The target was ribosome-binding factor A from the Terrabacteria group, a bacterial protein that assists maturation of the small ribosomal subunit. The site spanned helices, strands and adjoining loops, and the binder was a helical minibinder of 94 residues. All structures were modelled, so every effect on binding is a prediction and not a measurement.

Target sequence: MSNIKTERISDALIEQISYIIANEVKNGNIKFVTITDVKVSSDLSYAKVYFTVLDESKINETTKALKEASGFIRHELRDRVDIRQIPELTFVYDESIKHAQKIEDIIDKLHEEGK

Starting binder, which served as the initial lead: HISRRELRERVKNLLFAVNGIVVGYLRRLESGEISEEEFLRLASEAVRKAFDEFVAAHPNASKRSAEFVARQGREHAKTVEELAREFRERKAAQ

Predicted structure:
Amino acid sequence: MSNIKTERISDALIEQISYIIANEVKNGNIKFVTITDVKVSSDLSYAKVYFTVLDESKINETTKALKEASGFIRHELRDRVDIRQIPELTFVYDESIKHAQKIEDIIDKLHEEGK
Amino acid sequence: HISRRELRERVKNLLFAVNGIVVGYLRRLESGEISEEEFLRLASEAVRKAFDEFVAAHPNASKRSAEFVARQGREHAKTVEELAREFRERKAAQ
Repeated sequence: MSNIKTERISDALIEQISYIIANEVKNGNIKFVTITDVKVSSDLSYAKVYFTVLDESKINETTKALKEASGFIRHELRDRVDIRQIPELTFVYDESIKHAQKIEDIIDKLHEEGK
Repeated sequence: HISRRELRERVKNLLFAVNGIVVGYLRRLESGEISEEEFLRLASEAVRKAFDEFVAAHPNASKRSAEFVARQGREHAKTVEELAREFRERKAAQ
């Protein structure tokens, strides 16, 4: 059973980690990264940060760069999220989307369900 | 009705599909099929349309969910602009 408080913390982390990566991290190997989800433990000690990259050939290189930047990102989060402690971050490529449907299929499903 | 978890999965699918759209236009830019100006216009419009249609399809999404989607849309629009700039800079360096 998910905790609503934990879900709100996850949403805030997605937002702020995305911002930090786009605007504060100066690593040429962290380019065009999209944060898709953050799963944080209930005691706030660790979080898995799921991401995609524009160029799939750069997954391993980007994962390594994100790991190297994790301490900087965690430090920047201290002033950006209002939580008791900032979790340790583990960056994981989001493999759930490797078989994503074509954009046309996604749009069609959204249109159909929106009726 | 759609659950919060279900909505988040749909957002993930949207993000992946948008990356595919941007890559498609980027390949056409790099091959010379379209100009930098055409890339900016076409890729930015396609990204905006995809996010706008997603938002329109989920009018009952929470305020936080809608704000997250809107932020992702702005970040992808920024990505399109950066890709165009990097292409221009590579071309100018030759």

The first variant was p.Asn19Glu + p.Ala84Leu. Binder Asn19, in helix 1, rested against target Leu54, while Ala84, in helix 3, had no persistent partner. Predicted affinity, with the current lead as reference, decreased. The variant could not be placed reliably on the target. A charge beside hydrophobic Leu54 may have been unfavorable, although the edits were not separated.

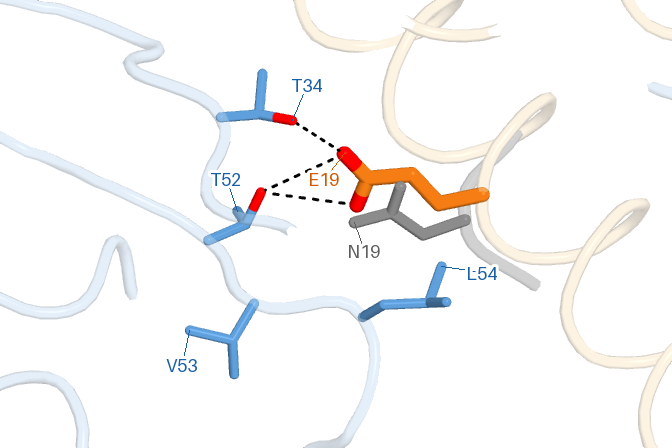
The p.Asn19Glu edit, with the old side chain in gray, the new one in orange and target Thr34, Thr52, Val53 and Leu54 in blue. In every panel, a dashed line is a polar contact in that particular model; some don't hold up in repeat predictions, and the text doesn't count them.

In p.Arg4Glu + p.Phe54Ala + p.Glu75Val, each binder helix was edited. Arg4 had formed a salt bridge with target Asp11, Phe54 had lain against target Leu110, and Glu75 had lacked a regular contact. Relative to the current lead, the edits made the predicted interaction weaker. No dependable binding arrangement emerged, but reversing the charge opposite Asp11 could have turned attraction into repulsion.

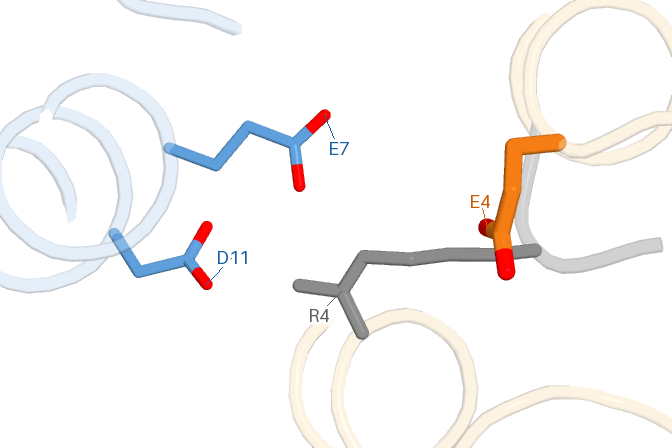
The p.Arg4Glu edit with target Glu7 and Asp11.

The variant p.Glu53Tyr + p.Ala57Val + p.Arg71Asp altered helices 2 and 3. Glu53 had grazed target Ile107, Ala57 had met target Leu110, and Arg71 had paired with target Glu15. Applied to this binder, the edits yielded a looser predicted binder. Its placement was uncertain, leaving repulsion between the new aspartate and Glu15 as only one possible cause.

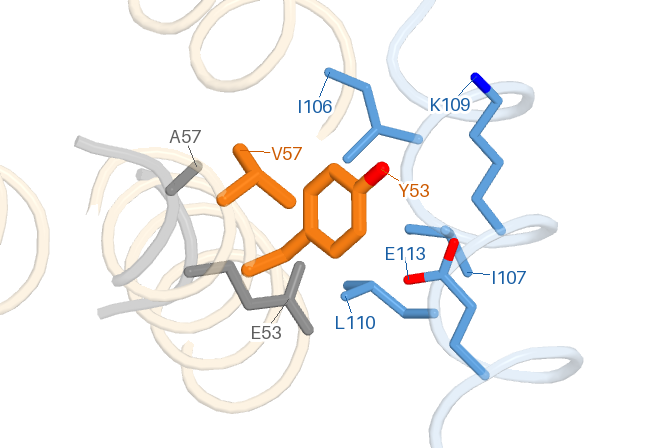
The p.Glu53Tyr + p.Ala57Val edits with target Ile106, Ile107, Lys109, Leu110 and Glu113.

Before p.Leu15His + p.Asn19Phe + p.Phe68Ile, Leu15 and Asn19 in helix 1 contacted target Thr34 and Leu54, respectively, and Phe68 in helix 3 brushed target Ile14. Computed affinity turned out lower. The new contacts could not be established, though a polar ring at position 15 or extra bulk at 19 may have fitted poorly against the target's strands.

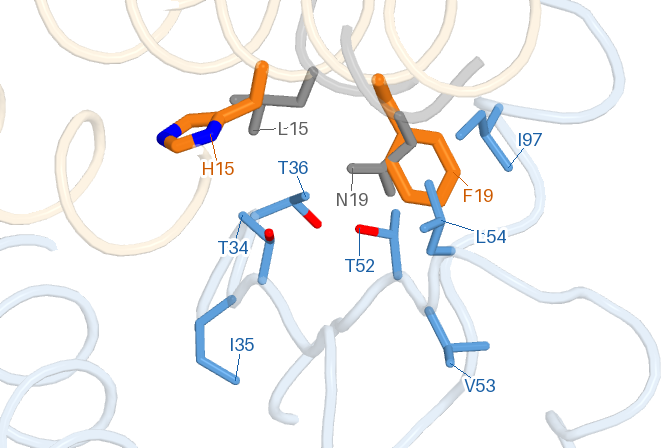
The p.Leu15His + p.Asn19Phe edits with target Thr34, Thr36, Thr52 and Leu54.

The pair p.Phe54Val + p.Glu86Leu replaced a ring lying on target Leu110 and a helix 3 glutamate that bridged to target Lys31 and touched target Phe32. Next to the current lead, this variant was predicted to bind far worse. Without a trustworthy model of the complex, the loss could not be traced to either edit.

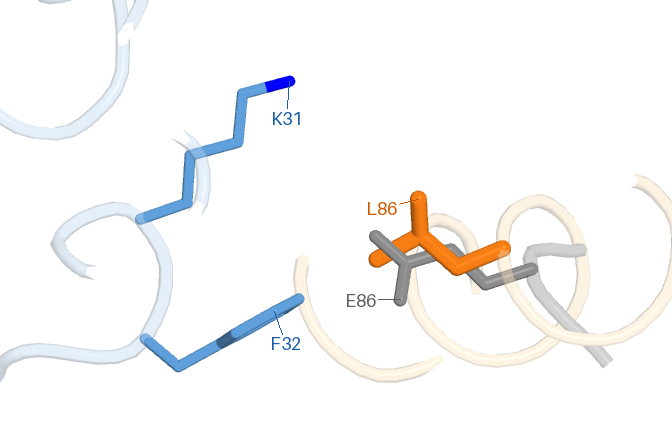
The p.Glu86Leu edit with target Lys31 and Phe32.

For p.Phe16Leu + p.Ala50Val + p.Glu75Arg, the main prior contact joined Phe16 in helix 1 to target Ile97. Ala50 had only skimmed target Ile103, and Glu75 had been free. Predicted affinity, against the current lead, was roughly maintained, and the edits were not retained. Leu16 reached target Thr36 and Ile97, Val50 grazed target Ile107, and Arg75 met target Ser18. Leucine plausibly preserved the hydrophobic role of the ring.

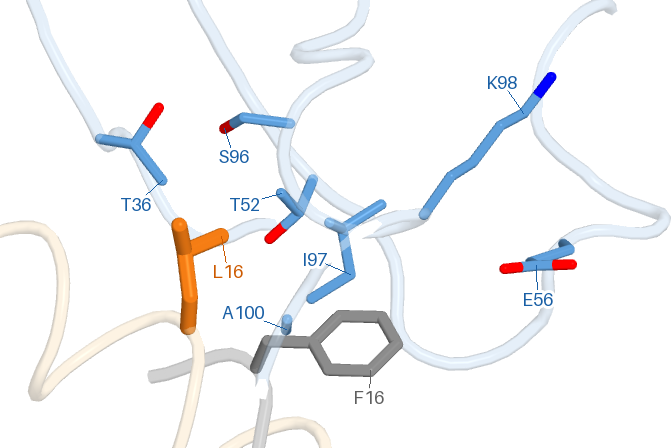
The p.Phe16Leu edit with target Thr36, Thr52, Ser96 and Ile97.

The single edit p.Leu15Ile changed a helix 1 residue seated against target Thr34. It made the modelled interaction far stronger, and the variant became the current lead. Ile15 kept the same partner, while binder Arg4 and Lys12 gained packing against target Glu7 and Asp94, respectively, and Ala17 lost target Ile103. The two side chains are isomers, so shape was the likely cause: branching nearer the backbone may have suited this strand surface.

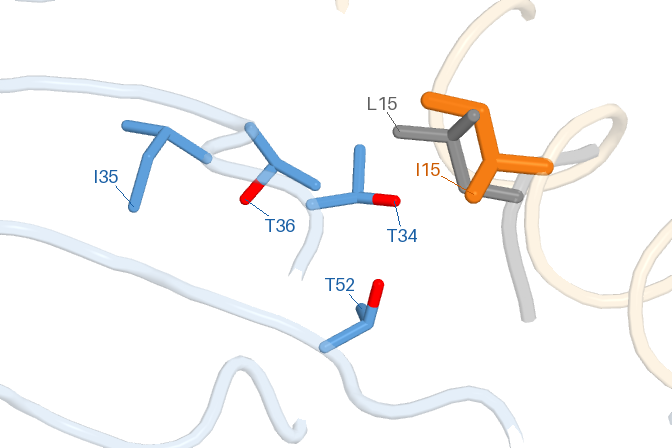
The p.Leu15Ile edit with target Thr34, Ile35, Thr36 and Thr52.

In p.Ile15Phe + p.Arg64Gly + p.Glu86Asn, the outgoing Ile15 had touched target Thr34, Arg64 in helix 3 had paired with target Asp11 near target Arg8, and Glu86 had engaged target Lys31 and Phe32. The edits yielded a far looser predicted binder. Phe15 still met Thr34, but Gly64 had no lasting contact and Asn86 scarcely reached the old partners. An oversized ring or a helix destabilized by glycine could have contributed.

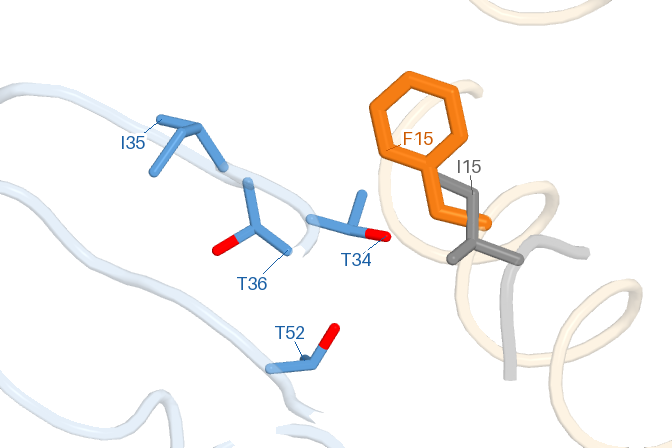
The p.Ile15Phe edit with target Thr34, Ile35, Thr36 and Thr52.

The edit p.Gln72Leu replaced a helix 3 glutamine in marginal contact with target Thr34 and Ile35. Predicted affinity turned out higher, and the edit was carried forward. Leu72 touched the same residues just as lightly, and binder Asn13 gained contact with target Ile97. The contacts explained little, but leucine favors helices and may have been easier to bury than an amide.

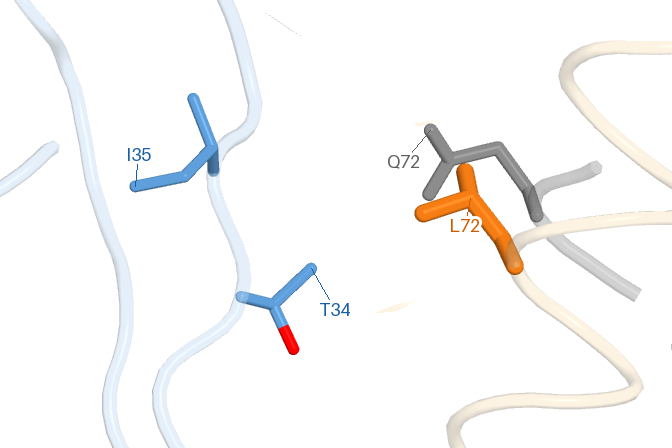
The p.Gln72Leu edit with target Thr34 and Ile35.

Both edits in p.Arg64His + p.Leu83Tyr lay in helix 3, where Arg64 had bridged to target Asp11 and Leu83 had spanned target Phe32 and Leu54. Next to the current lead, the variant was expected to bind worse. The binder shifted, with His64 hydrogen-bonding to target Glu15 and Tyr83 retaining only Phe32. The new bond may not have offset the lost ion pair and altered hydrophobic fit.

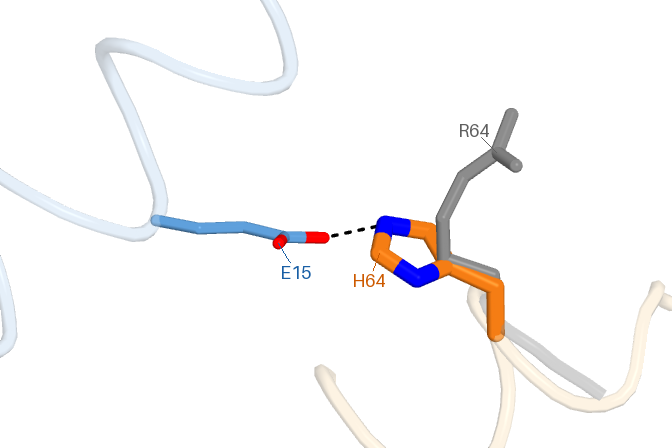
The p.Arg64His edit with target Glu15, the old binder superimposed on the new pose.

The variant p.Phe54Tyr + p.Leu83Val changed Phe54, by then without a stable partner, and the same leucine on target Phe32 and Leu54. Computed affinity decreased relative to the current lead. The binder moved, Tyr54 remained unengaged, and Val83 contacted Phe32 alone. Valine may have been too short for this patch or less suited to the helix, although its effect was not isolated.

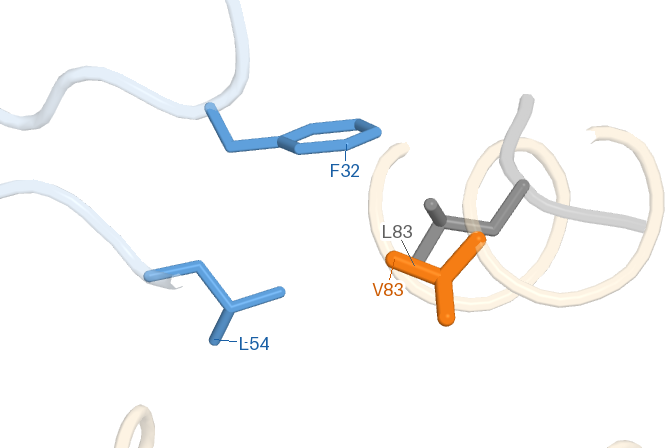
The p.Leu83Val edit with target Phe32 and Leu54.

With p.Ala17Trp + p.Val23Trp + p.Phe54Ile, the residues replaced were Ala17 on target Ile103, Val23 on target Leu54, and the unengaged Phe54. These edits made the predicted interaction far weaker than that of the current lead. Trp17 met target Ile106 and Trp23 covered target Leu54 and Asp55, while binder Arg64 lost its bridge to target Asp11. The bulky rings on helix 1 perhaps disturbed the fit elsewhere.

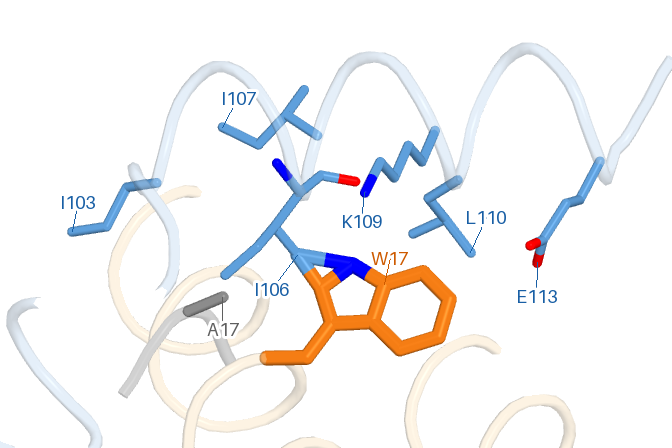
The p.Ala17Trp edit with target Ile103, Ile106, Ile107 and Leu110.

Before p.Phe16Asn + p.Ala50Gln + p.Glu86Ile, Phe16 lay among target Thr52, Asp94 and Ile97, Ala50 had no regular partner, and Glu86 paired with target Lys31. The edits yielded a looser predicted binder. In a displaced arrangement, Asn16 touched target Ile97 and His99, Ile86 met target Phe32, and Gln50 stayed free. A small amide probably filled the space at position 16 less well than the ring.

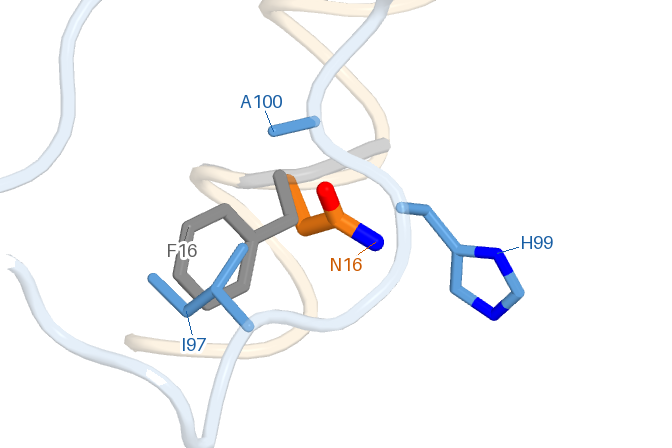
The p.Phe16Asn edit with target Ile97, His99 and Ala100, the old binder superimposed on the new pose.

The pair p.Val22Ile + p.Phe68His edited a helix 1 contact with target Leu54 and a helix 3 contact with target Ile14. Modelled affinity turned out higher, making this variant the current lead. The binder repositioned: Ile22 kept Leu54, His68 lay against target Glu15, and binder Arg8 gained a salt bridge to target Glu7 and a hydrogen bond to its backbone. Fuller packing at 22, or a polar ring beside the acidic Glu15, could have helped.

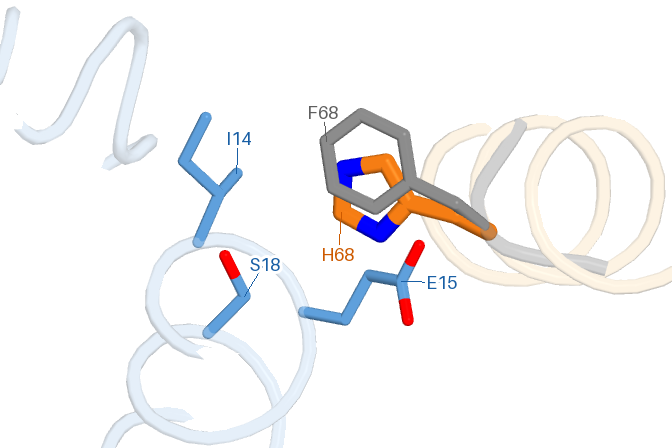
The p.Phe68His edit with target Ile14, Glu15 and Ser18, the old binder superimposed on the new pose.

In p.Leu42Gln + p.Arg71Phe + p.Gly73Ala, Arg71 had lightly touched target Glu15 and Tyr19, whereas Leu42 in helix 2 and Gly73 in helix 3 had made no consistent contact. The variant was predicted to bind better than the current lead and replaced it. Phe71 settled against target Ser18, Tyr19 and Ala22, while Gln42 and Ala73 remained unengaged. The ring plausibly covered this uncharged helical patch better than arginine, though alanine may also have steadied helix 3.

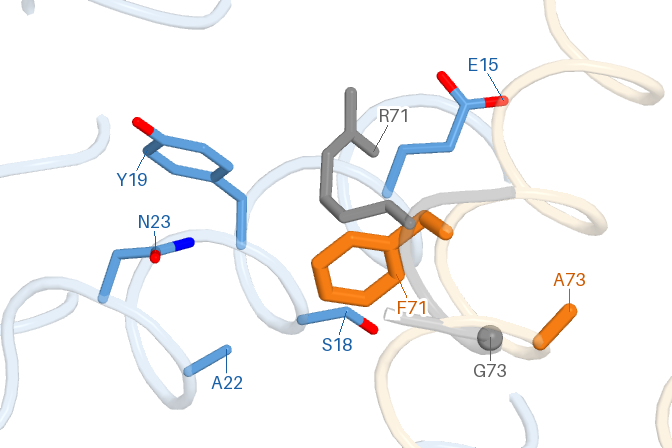
The p.Arg71Phe + p.Gly73Ala edits with target Glu15, Ser18, Tyr19, Ala22 and Asn23.

The variant p.Phe16His + p.Ser65His + p.Glu82Ile replaced Phe16, which had contacted target Thr52, Asp94, Ser96 and Ile97, and two helix 3 residues, the free Ser65 and Glu82 beside target Phe32. Predicted affinity was approximately maintained, and the current lead stood. His16 kept only Ile97, His65 stayed free and Ile82 retained Phe32. A salt bridge gained between binder Lys12 and target Asp94 may have offset the reduced packing.

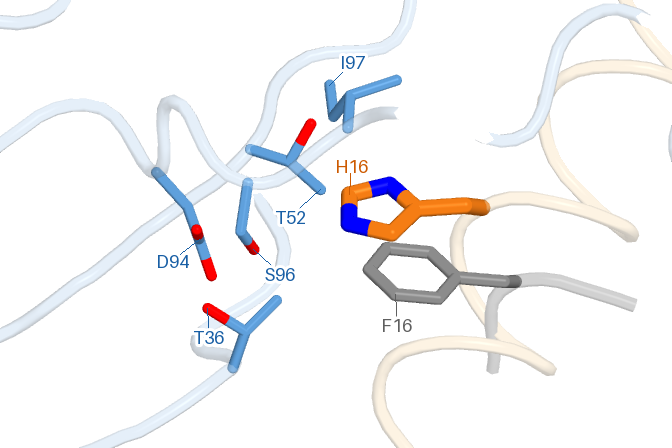
The p.Phe16His edit with target Thr36, Thr52, Asp94, Ser96 and Ile97.

The edit p.Glu86Tyr changed the glutamate paired with target Lys31. Relative to the current lead, it made the predicted interaction neither appreciably stronger nor weaker, and it was not kept. The binder shifted, Tyr86 found no lasting partner, and Leu83 lost target Leu54. Neither lost contact therefore appeared essential in this background, which cautioned against blaming earlier losses on them alone.

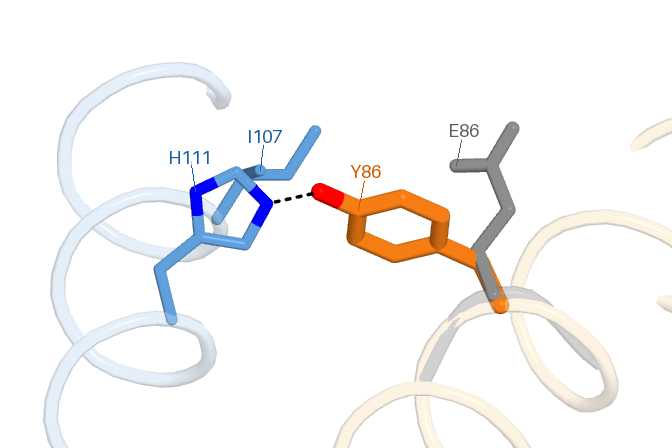
The p.Glu86Tyr edit with target Ile107 and His111, the old binder superimposed on the new pose.

The best design overall carried p.Leu15Ile + p.Val22Ile + p.Leu42Gln + p.Phe68His + p.Arg71Phe + p.Gln72Leu + p.Gly73Ala. It was predicted to bind far better than the starting binder, and its interface was modelled with confidence.

Final sequence: HISRRELRERVKNLIFAVNGIIVGYLRRLESGEISEEEFLRQASEAVRKAFDEFVAAHPNASKRSAEHVAFLAREHAKTVEELAREFRERKAAQ

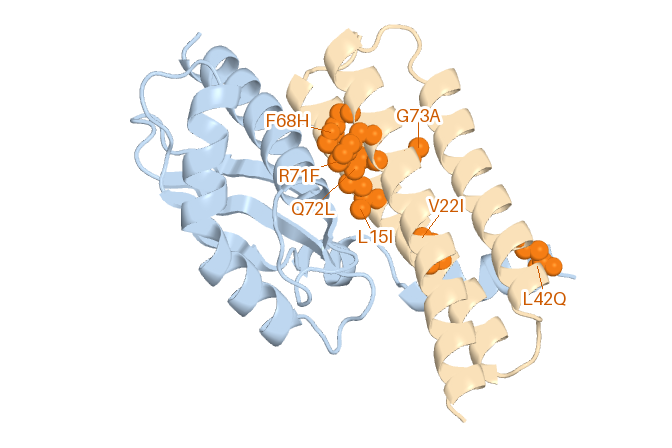
The whole final complex, with the target in pale blue, the binder in pale orange and side chains differing from the start as orange spheres.

Taken together, the predictions favored a binder that engaged this target through helices 1 and 3. Arginines at binder positions 4, 5, 8 and 64 complemented the acidic surface formed by target Glu7, Asp11, Glu15 and Asp37. Position 15 was best served by isoleucine against target Thr34 and Thr36, and position 72 by leucine, the only gains tied to single edits. Position 16 suited a ring or sizeable hydrophobic side chain against target Ile97, with leucine and histidine tolerated in combined edits. Binder Asn19, Ile22, Val23 and Leu83 gathered around target Leu54, while binder Thr79, Glu82 and Leu83 covered target Phe32. Along the target helix from Ile14 to Ala22, the favored combinations placed a polar histidine at 68 and an aromatic phenylalanine at 71. The salt bridge from binder Glu86 appeared dispensable.

The features to avoid were less certain, because each was tested alongside other edits. The predictions disfavored variants with acidic residues at binder positions 4, 19 or 71, rings at 15 or 19, tryptophans at 17 and 23, asparagine at 16, glycine or histidine at 64, and valine or tyrosine in place of Leu83.